# Mutating a nanobody against a MarR family regulator from Emcibacter

The starting design was a 113-residue nanobody that sat with CDR2 and CDR3 against a patch of helices, strands and a short loop on its target, a MarR family transcriptional regulator from Emcibacter. Every structure and change in binding described here was predicted by a computational model, and none was measured.

Target sequence: MKDPDNNRQKRGGRVTGRREPMIKKNKKTAIGDITPQEARAMVLVQNVLALRHRLYRMASEAAPDHNLKSSELALIVSLGRNGTQSMSDLAKACFFSPPNATYIVSSLEKKGLVKRERSDKSSRVVYVNLTPAGEAVFETAFPQIVAKFRTFFDKRLSLEQMDYLELLLGQLVSD

Starting nanobody: EVQLVESGGGVVQPGGSLRLSCVASRIIVSSVAMAWYRQTPGNQRDWLATINSKGYLNYADSVKGRFTVSRDNAKNTVYLQMNSLRPEDTALYYCRDRPFGYWGQGTLVTVSS

Predicted complex (target, then binder):
């Protein structure tokens, strides 16, 4: 647990009984005086974001043998796990902007690993599928990625702790 | 634990049809992507088709137009309807959930004259 101290609060002289760096000029309320519960929430947020970044990097590095960029592999894995997706759903699933997702899909299509289809001629919705070659990449890469995630969690958590973490994360991501 | 049980395999003449079934337990087939594969001796399992949780379908070129995947949510079952069967379709057929990675035991299809 780290203290919520940023910007190195500078104190003006004042108020007895206060231990904290005190009042910044024209302070409204104690923005630098975060409650313990607020501090904990910020630590949790920071750790979740750091974990997200770490997991993304691990996945992208786990299967280097396919001569694919990490963003391309992420798209293949999403399509393999979830099957056909619209361009918008695929972008959301991979945390890409729509233009970036389009660029990556185009690159994969040139490599023969995905294909794009419209649901019908009048529809603006574009769906993306793996080709058989893309399916082969998924079948090789995904077990390597899963193995790396398993090792990461096994080294850090007991099975019981993993059960609790799964439950708690499920509560936090549901609406 | 998840169990997938394939059935419906058998011996059929070229040009014939079979319908394979994949009954799942401990997983809801409509909540995940489900896929069919086949394997011939000495080879890796080949992907054939996927049905995703929203019902979208994708087929390998080798079976497109001849094979159809469908799903019966009330029976928690995925089907592979195989038409216009050829001797090269002879294989052990598997279903699998795509969140990864339960295999059934497979069901044998033999296409012979």
């Amino acid at each position: 647990m780290k203290d919520p101290d940023n910007n190195r609060q500078k104190r003006g002289g004042r108020v007895t009984g206060r231990r904290e760096p005190m009042i910044k000029k024209n302070k409204k309320t104690a923005i630098g005086d975060i409650t313990p519960q607020e501090a904990r929430a910020m630590v949790l947020v920071q750790n979740v974001l750091a974990l997200r970044h770490r997991l993304y990097r691990m996945a992208s590095e786990a299967a280097p043998d396919h001569n694919l960029k990490s963003s391309e592999l992420a798209l293949i894995v999403s399509l393999g796990r979830n099957g056909t997706q619209s361009m918008s759903d695929l972008a959301k699933a991979c945390f890409f902007s729509p233009p970036n997702a389009t660029y990556i899909v185009s690159s994969l299509e040139k490599k023969g690993l995905v294909k794009r289809e419209r649901s019908d001629k009048s529809s603006r919705v574009v769906y993306v599928n793996l080709t058989p070659a893309g399916e082969a990449v998924f079948e090789t890469a995904f077990p390597q990625i899963v193995a790396k995630f398993r090792t990461f969690f096994d080294k850090r958590l007991s099975l019981e702790q993993m059960d609790y973490l799964e439950l708690l994360l499920g509560q936090l991501v549901s609406d | 634990e998840v169990q997938l049980v394939e059935s419906g395999g058998g011996v059929v003449q070229p040009g014939g049809s079979l319908r394979l079934s994949c009954v799942a337990s401990r997983i809801i087939v409509s909540s995940v992507a489900m896929a069919w594969y086949r394997q011939t001796p000495g080879n890796q399992r080949d992907w054939l088709a996927t049905i995703n949780s929203k019902g979208y379908l994708n087929y390998a070129d080798s079976v497109k137009g001849r094979f159809t995947v469908s799903r019966d949510n009330a029976k928690n079952t995925v089907y592979l309807q195989m038409n216009s069967l050829r001797p090269e379709d002879t294989a052990l057929y598997y279903c699998r959930d795509r969140p990864f990675g339960y295999w059934g035991q497979g069901t044998l299809v033999t296409v012979s004259s």

Numbering runs sequentially along each chain, without an antibody scheme. In CDR3, Arg98 formed a salt bridge with target Glu135, while Arg96 paired with target Glu139 and Phe100 rested on target Phe142. In CDR2, Asn52 and Asn58 hydrogen-bonded to the target backbone, Lys54 paired with target Asp89, and Tyr56 lay against target Thr84 and Tyr127. Ala33 of CDR1 touched target Asn82. From the framework, Tyr37 and Trp47 reached target Glu139 and Glu135, respectively.

## Arg98Gln

Arg98Gln sent computed binding sharply down. Besides its salt bridge, the arginine had hydrogen-bonded to the backbone of target Gly80 and lain against target Gly80, Arg81 and Phe138. The mutant could not be placed reliably. Glutamine is shorter and neutral, so it probably could not link these two helical stretches.

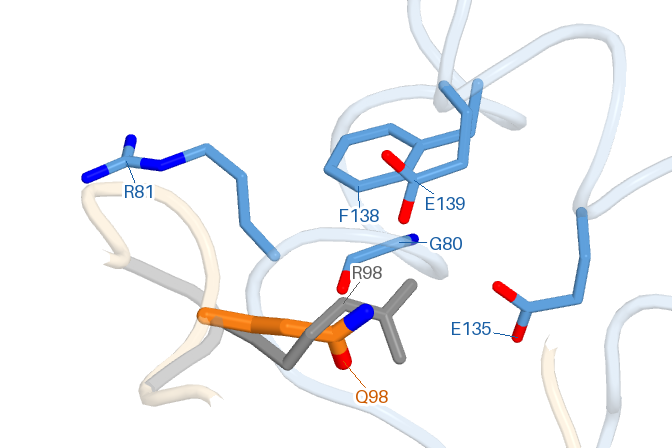
Arg98Gln overlaid on the earlier pose, with the old side chain gray, the new one orange, and target Gly80, Arg81, Glu135, Phe138 and Glu139 blue. Each close-up shows one of several predicted models, with close polar atoms joined by dashes; the description keeps to bonds found in a majority of the models.

## Arg98Leu

The calculation strongly disfavored Arg98Leu and found no dependable arrangement for the complex. Leucine offers nonpolar surface but neither a charge for target Glu135 nor a side-chain donor for target Gly80, which suggested that packing alone was insufficient here.

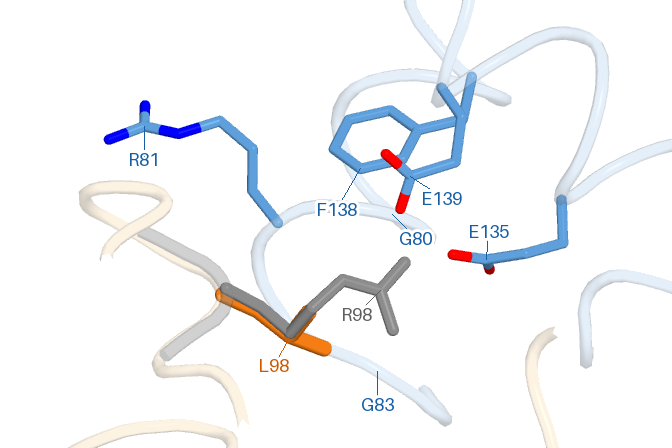
Arg98Leu beside target Gly80, Arg81, Gly83, Glu135, Phe138 and Glu139.

## Asn58Lys and Pro99Ser

With Asn58Lys and Pro99Ser, computed binding went up, and this mutant became the best design so far. Lys58 still leaned on target Asn129 but gave up the asparagine's hydrogen bond to the backbone of target Leu130. In CDR3, Pro99 had only grazed target Arg81 and Phe142, whereas Ser99 hydrogen-bonded to Arg81. Serine has a hydroxyl and a backbone NH, both of which proline lacks.

Elsewhere, binder Asn52 gained a hydrogen bond to the backbone of target Asn82, binder Trp47 left target Glu135, and binder Lys64 no longer sat near the like charge of target Lys115. The new bonds may have outweighed the losses, but neither mutation could be credited alone.

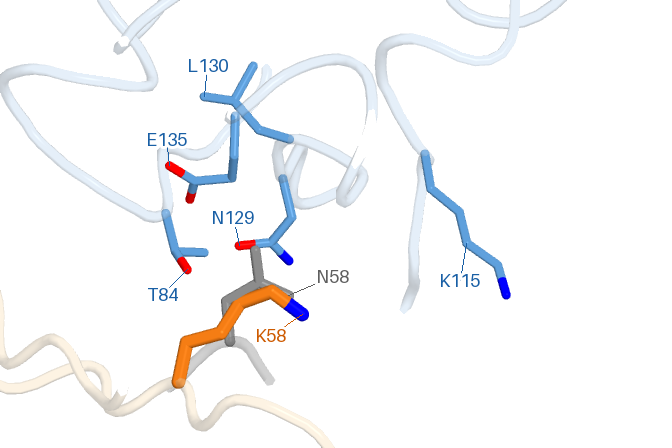
Asn58Lys with target Thr84, Lys115, Asn129, Leu130 and Glu135.

## Tyr56Phe

Tyr56Phe left computed binding about level and was not kept. The ring still lay against target Thr84 and Tyr127, but the hydrogen bond to Tyr127 disappeared with the hydroxyl. That bond apparently contributed little.

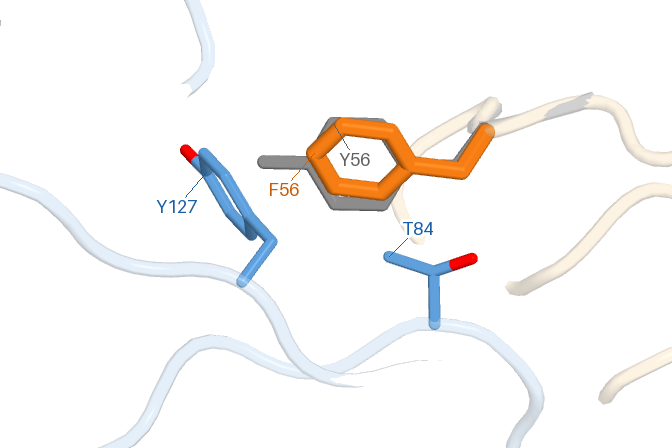
Tyr56Phe next to target Thr84 and Tyr127.

## Ala33Ile and Arg98Val

Together, Ala33Ile and Arg98Val were expected to hurt badly. In the best design so far, Arg98 paired with both Glu135 and Glu139 of the target, which valine cannot do. Isoleucine may also have crowded target Asn82, where alanine had fitted. No trustworthy pose emerged, and the loss of arginine could have been enough by itself.

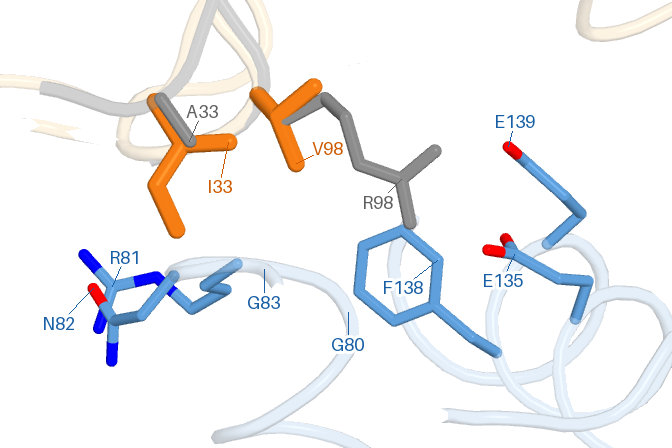
Arg98Val and Ala33Ile overlaid on the earlier pose, near target Gly80, Arg81, Asn82, Glu135 and Glu139.

## Lys54His

By the model, Lys54His made the nanobody far less likely to bind. Lys54 had formed a salt bridge with Asp89 on a target helix, and the mutant's position was left uncertain. Histidine is shorter and mostly uncharged at neutral pH, so it probably could not sustain that pairing.

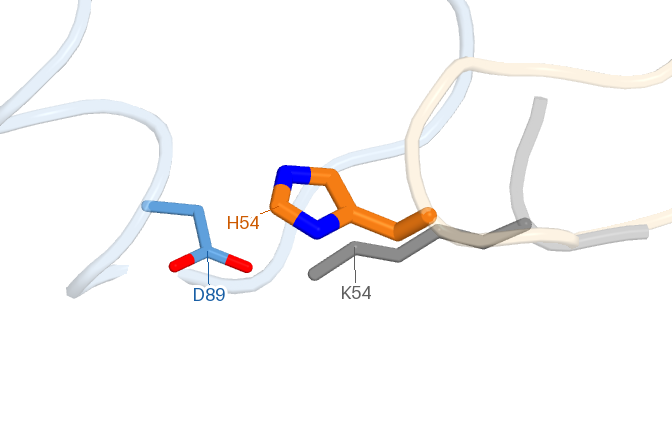
Lys54His alongside target Asp89.

## Tyr56Glu

Computed binding fell steeply with Tyr56Glu, and the model settled on no clear placement. Unlike phenylalanine, glutamate removed the ring that had covered target Thr84 and Tyr127. A carboxylate is costly to take out of water and likely suited this uncharged surface poorly.

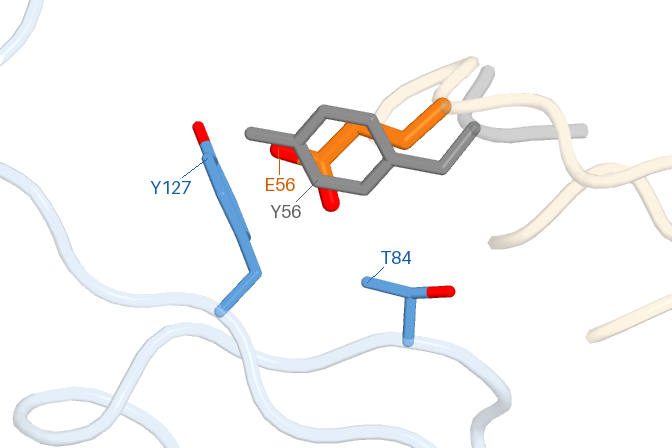
Tyr56Glu with target Thr84 and Tyr127.

## Tyr56Arg and Lys58Arg

Combining Tyr56Arg with Lys58Arg made little difference to computed binding, so neither was carried forward. Arg56 stayed against target Thr84 and Tyr127 without the tyrosine's hydrogen bond, perhaps because its long chain and flat guanidinium group could stand in for a ring. Arg58 added hydrogen bonds to target Asn129 and the Leu130 backbone, while binder Asn52 lost its bond to target Asn82. Gains and losses may have cancelled.

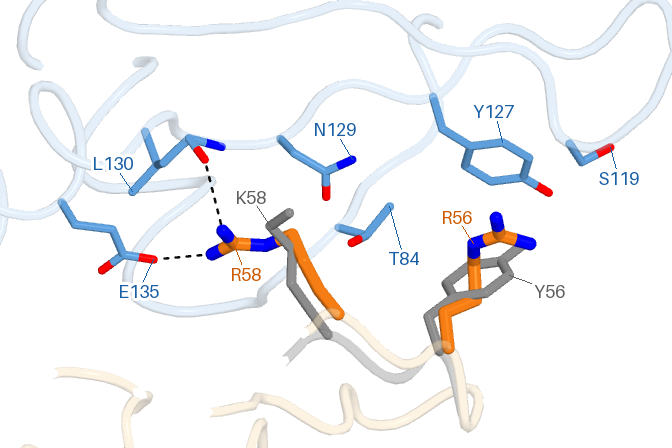
Lys58Arg and Tyr56Arg near target Thr84, Tyr127, Asn129 and Leu130.

## Ala33Val and Ser99Lys

The mutant carrying Ala33Val and Ser99Lys was heavily disfavored by the calculation. With no reliable structure, only the old contacts offered clues. Valine added bulk where alanine had met target Asn82, and lysine put a positive charge where serine had bonded to target Arg81. Crowding, repulsion or both could have been responsible.

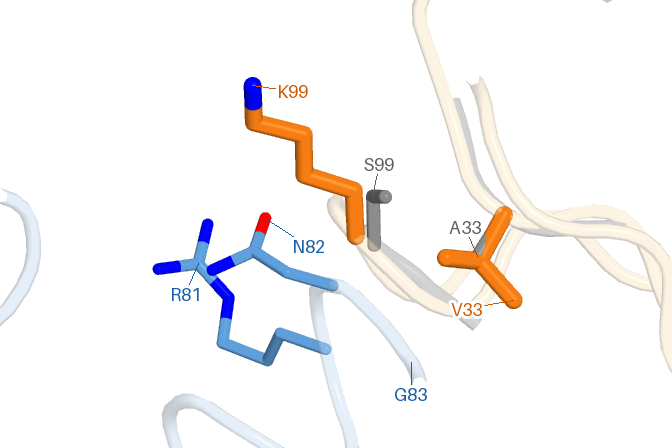
Ser99Lys and Ala33Val beside target Arg81, Asn82 and Gly83.

## Tyr56Thr and Arg98Lys

Tyr56Thr with Arg98Lys brought a large drop in computed binding and left the pose unresolved. Threonine was probably too small to cover target Thr84 and Tyr127. Lysine kept the charge but lacked arginine's broad set of donors, which had engaged target Gly80 and both glutamates at once. Whether lysine alone would have been tolerated remained open.

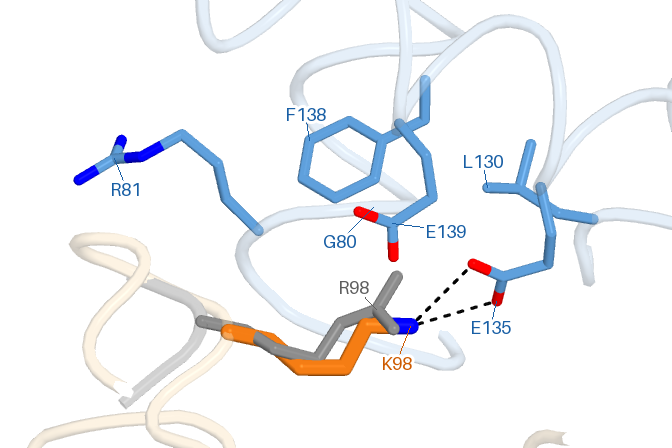
Arg98Lys among target Gly80, Arg81, Leu130, Glu135, Phe138 and Glu139.

## Phe100Ile

Phe100Ile was expected to help, and it joined Asn58Lys and Pro99Ser in the best design so far. By this stage, Phe100 in CDR3 only brushed target Arg81 and Phe142. Isoleucine made similarly faint contact with target Phe142 and Val146, and binder Ser99 lost its hydrogen bond to the backbone of target Arg81. These contacts did not explain the gain.

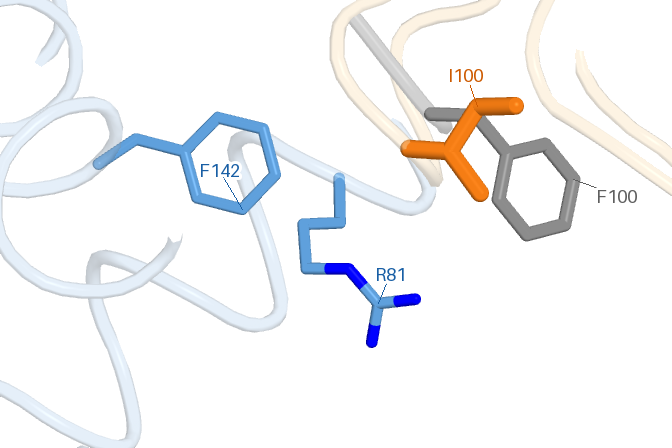
Phe100Ile near target Arg81 and Phe142.

## Tyr56Phe on the Ile100 background

Tried on the updated design, Tyr56Phe was neither favored nor disfavored appreciably by the calculation, and tyrosine stayed. Once more the ring held its place on target Thr84 and Tyr127 without the hydrogen bond, supporting the view that packing mattered more than the hydroxyl.

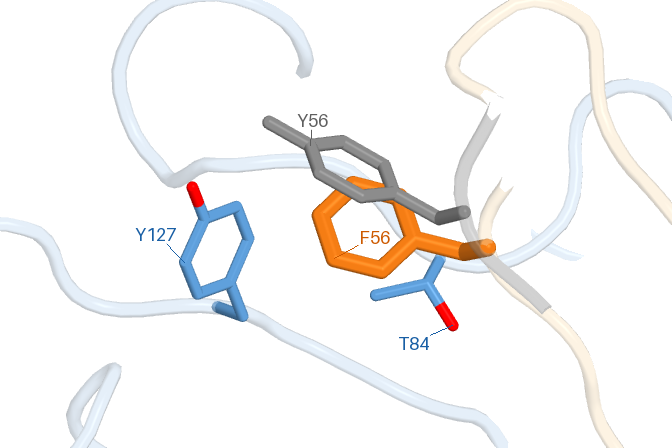
Tyr56Phe against target Thr84 and Tyr127.

## Tyr56Val and Arg98Tyr

A nanobody with Tyr56Val and Arg98Tyr was much less likely to bind, by the model, and could not be positioned with confidence. Valine offered less surface to target Thr84 and Tyr127, while tyrosine had no charge for target Glu135 and Glu139. Either change could account for the decline.

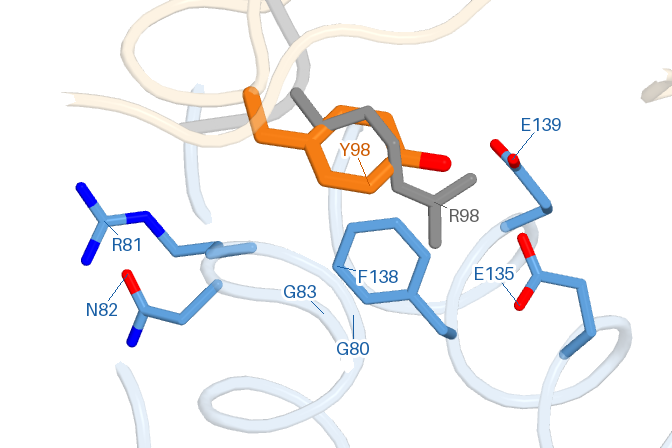
Arg98Tyr overlaid on the earlier pose, near target Gly80, Arg81, Glu135, Phe138 and Glu139.

## Ala33Glu and Asn52His

Ala33Glu plus Asn52His was expected to hurt severely, and no convincing complex resulted. Asn52 had hydrogen-bonded to the backbone of target Asn82 and Thr84, a geometry that a histidine ring might not reproduce. Glutamate also brought bulk and charge to alanine's spot beside target Asn82. The two effects could not be separated.

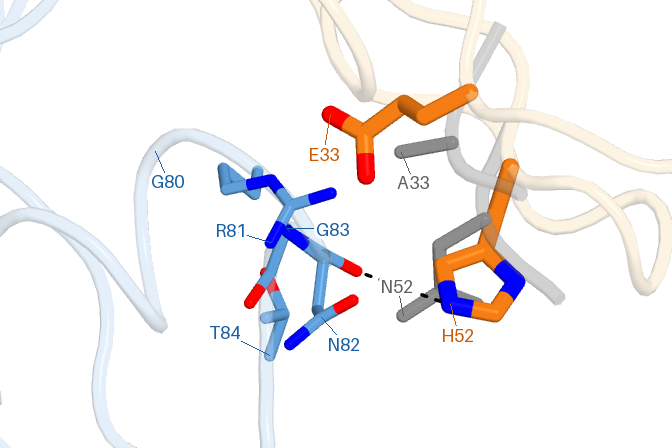
Ala33Glu and Asn52His along target Gly80, Arg81, Asn82, Gly83 and Thr84.

## Arg96His and Arg98Tyr

Computed binding went far down when Arg96His accompanied Arg98Tyr. Arg96 had paired with target Glu139, and Arg98 with both target glutamates. The mutant had no well-defined pose, plausibly because CDR3 had lost both charges facing this acidic helix. The share due to Arg96His was unknown.

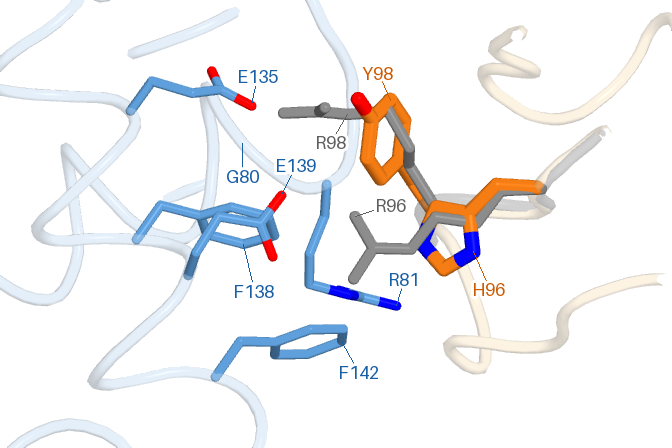
Arg98Tyr and Arg96His overlaid on the earlier pose, near target Gly80, Glu135, Phe138, Glu139 and Phe142.

## Val32Asn

The calculation favored Val32Asn, and it was kept. Neither valine nor asparagine at this CDR1 position touched the target consistently. However, binder Ser99 regained its hydrogen bond to the backbone of target Arg81 and added one between the two backbones, while binder Arg98 stopped resting on Arg81. The effect was probably indirect, perhaps a shift in how the loops sat.

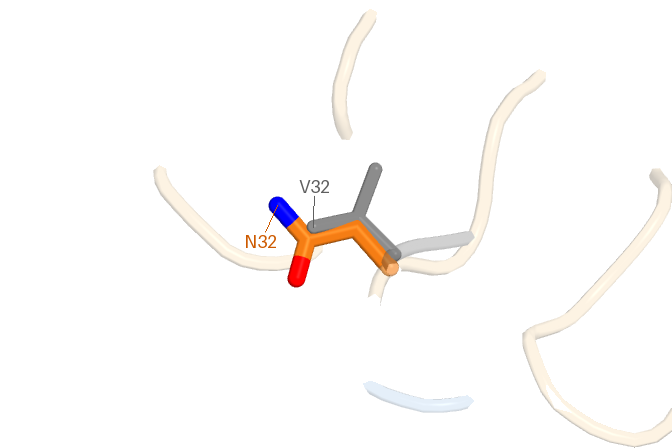
Val32Asn, with no target residue close enough to be drawn.

## The final design and what the target wants

The best design overall carried Val32Asn, Asn58Lys, Pro99Ser and Phe100Ile. By the model, it was far more likely to bind than the starting design, although confidence in its interface was moderate. It also showed a salt bridge from binder Arg26 to target Glu166, which could not be traced to any one mutation.

Final nanobody: EVQLVESGGGVVQPGGSLRLSCVASRIIVSSNAMAWYRQTPGNQRDWLATINSKGYLKYADSVKGRFTVSRDNAKNTVYLQMNSLRPEDTALYYCRDRSIGYWGQGTLVTVSS

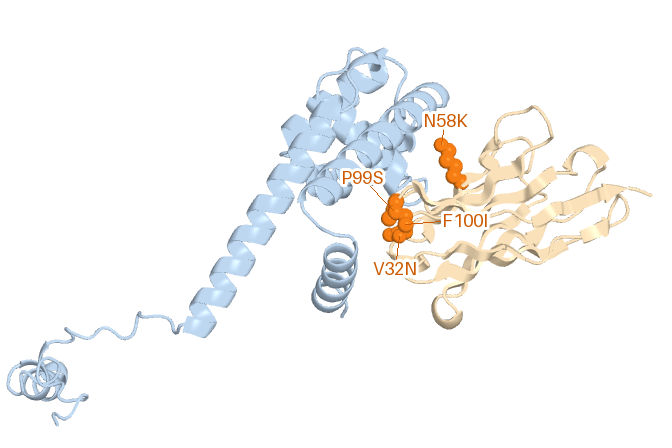
The final complex, with the target pale blue, the binder pale orange and the side chains that differ from the start as orange spheres.

The predictions favored a binder that met the target's acidic residues with long, positive side chains: Arg98 at target Glu135 and Glu139, and Lys54 at target Asp89. Binder Arg96 fitted this pattern but was never changed alone. Position 56 appeared to need a broad, flat side chain over target Thr84 and Tyr127, with the hydroxyl optional. Along target Arg81 to Thr84, the favored designs kept a small Ala33 and the compact hydrogen-bonding residues Asn52 and Ser99, though that evidence came from paired mutations.

The predictions argued against neutral replacements at binder positions 54 and 98, an acid at 56 and, less certainly, added bulk at 33, 52 or 99. They left room for change at the margins, where Asn32 and Ile100 raised computed binding with little direct contact.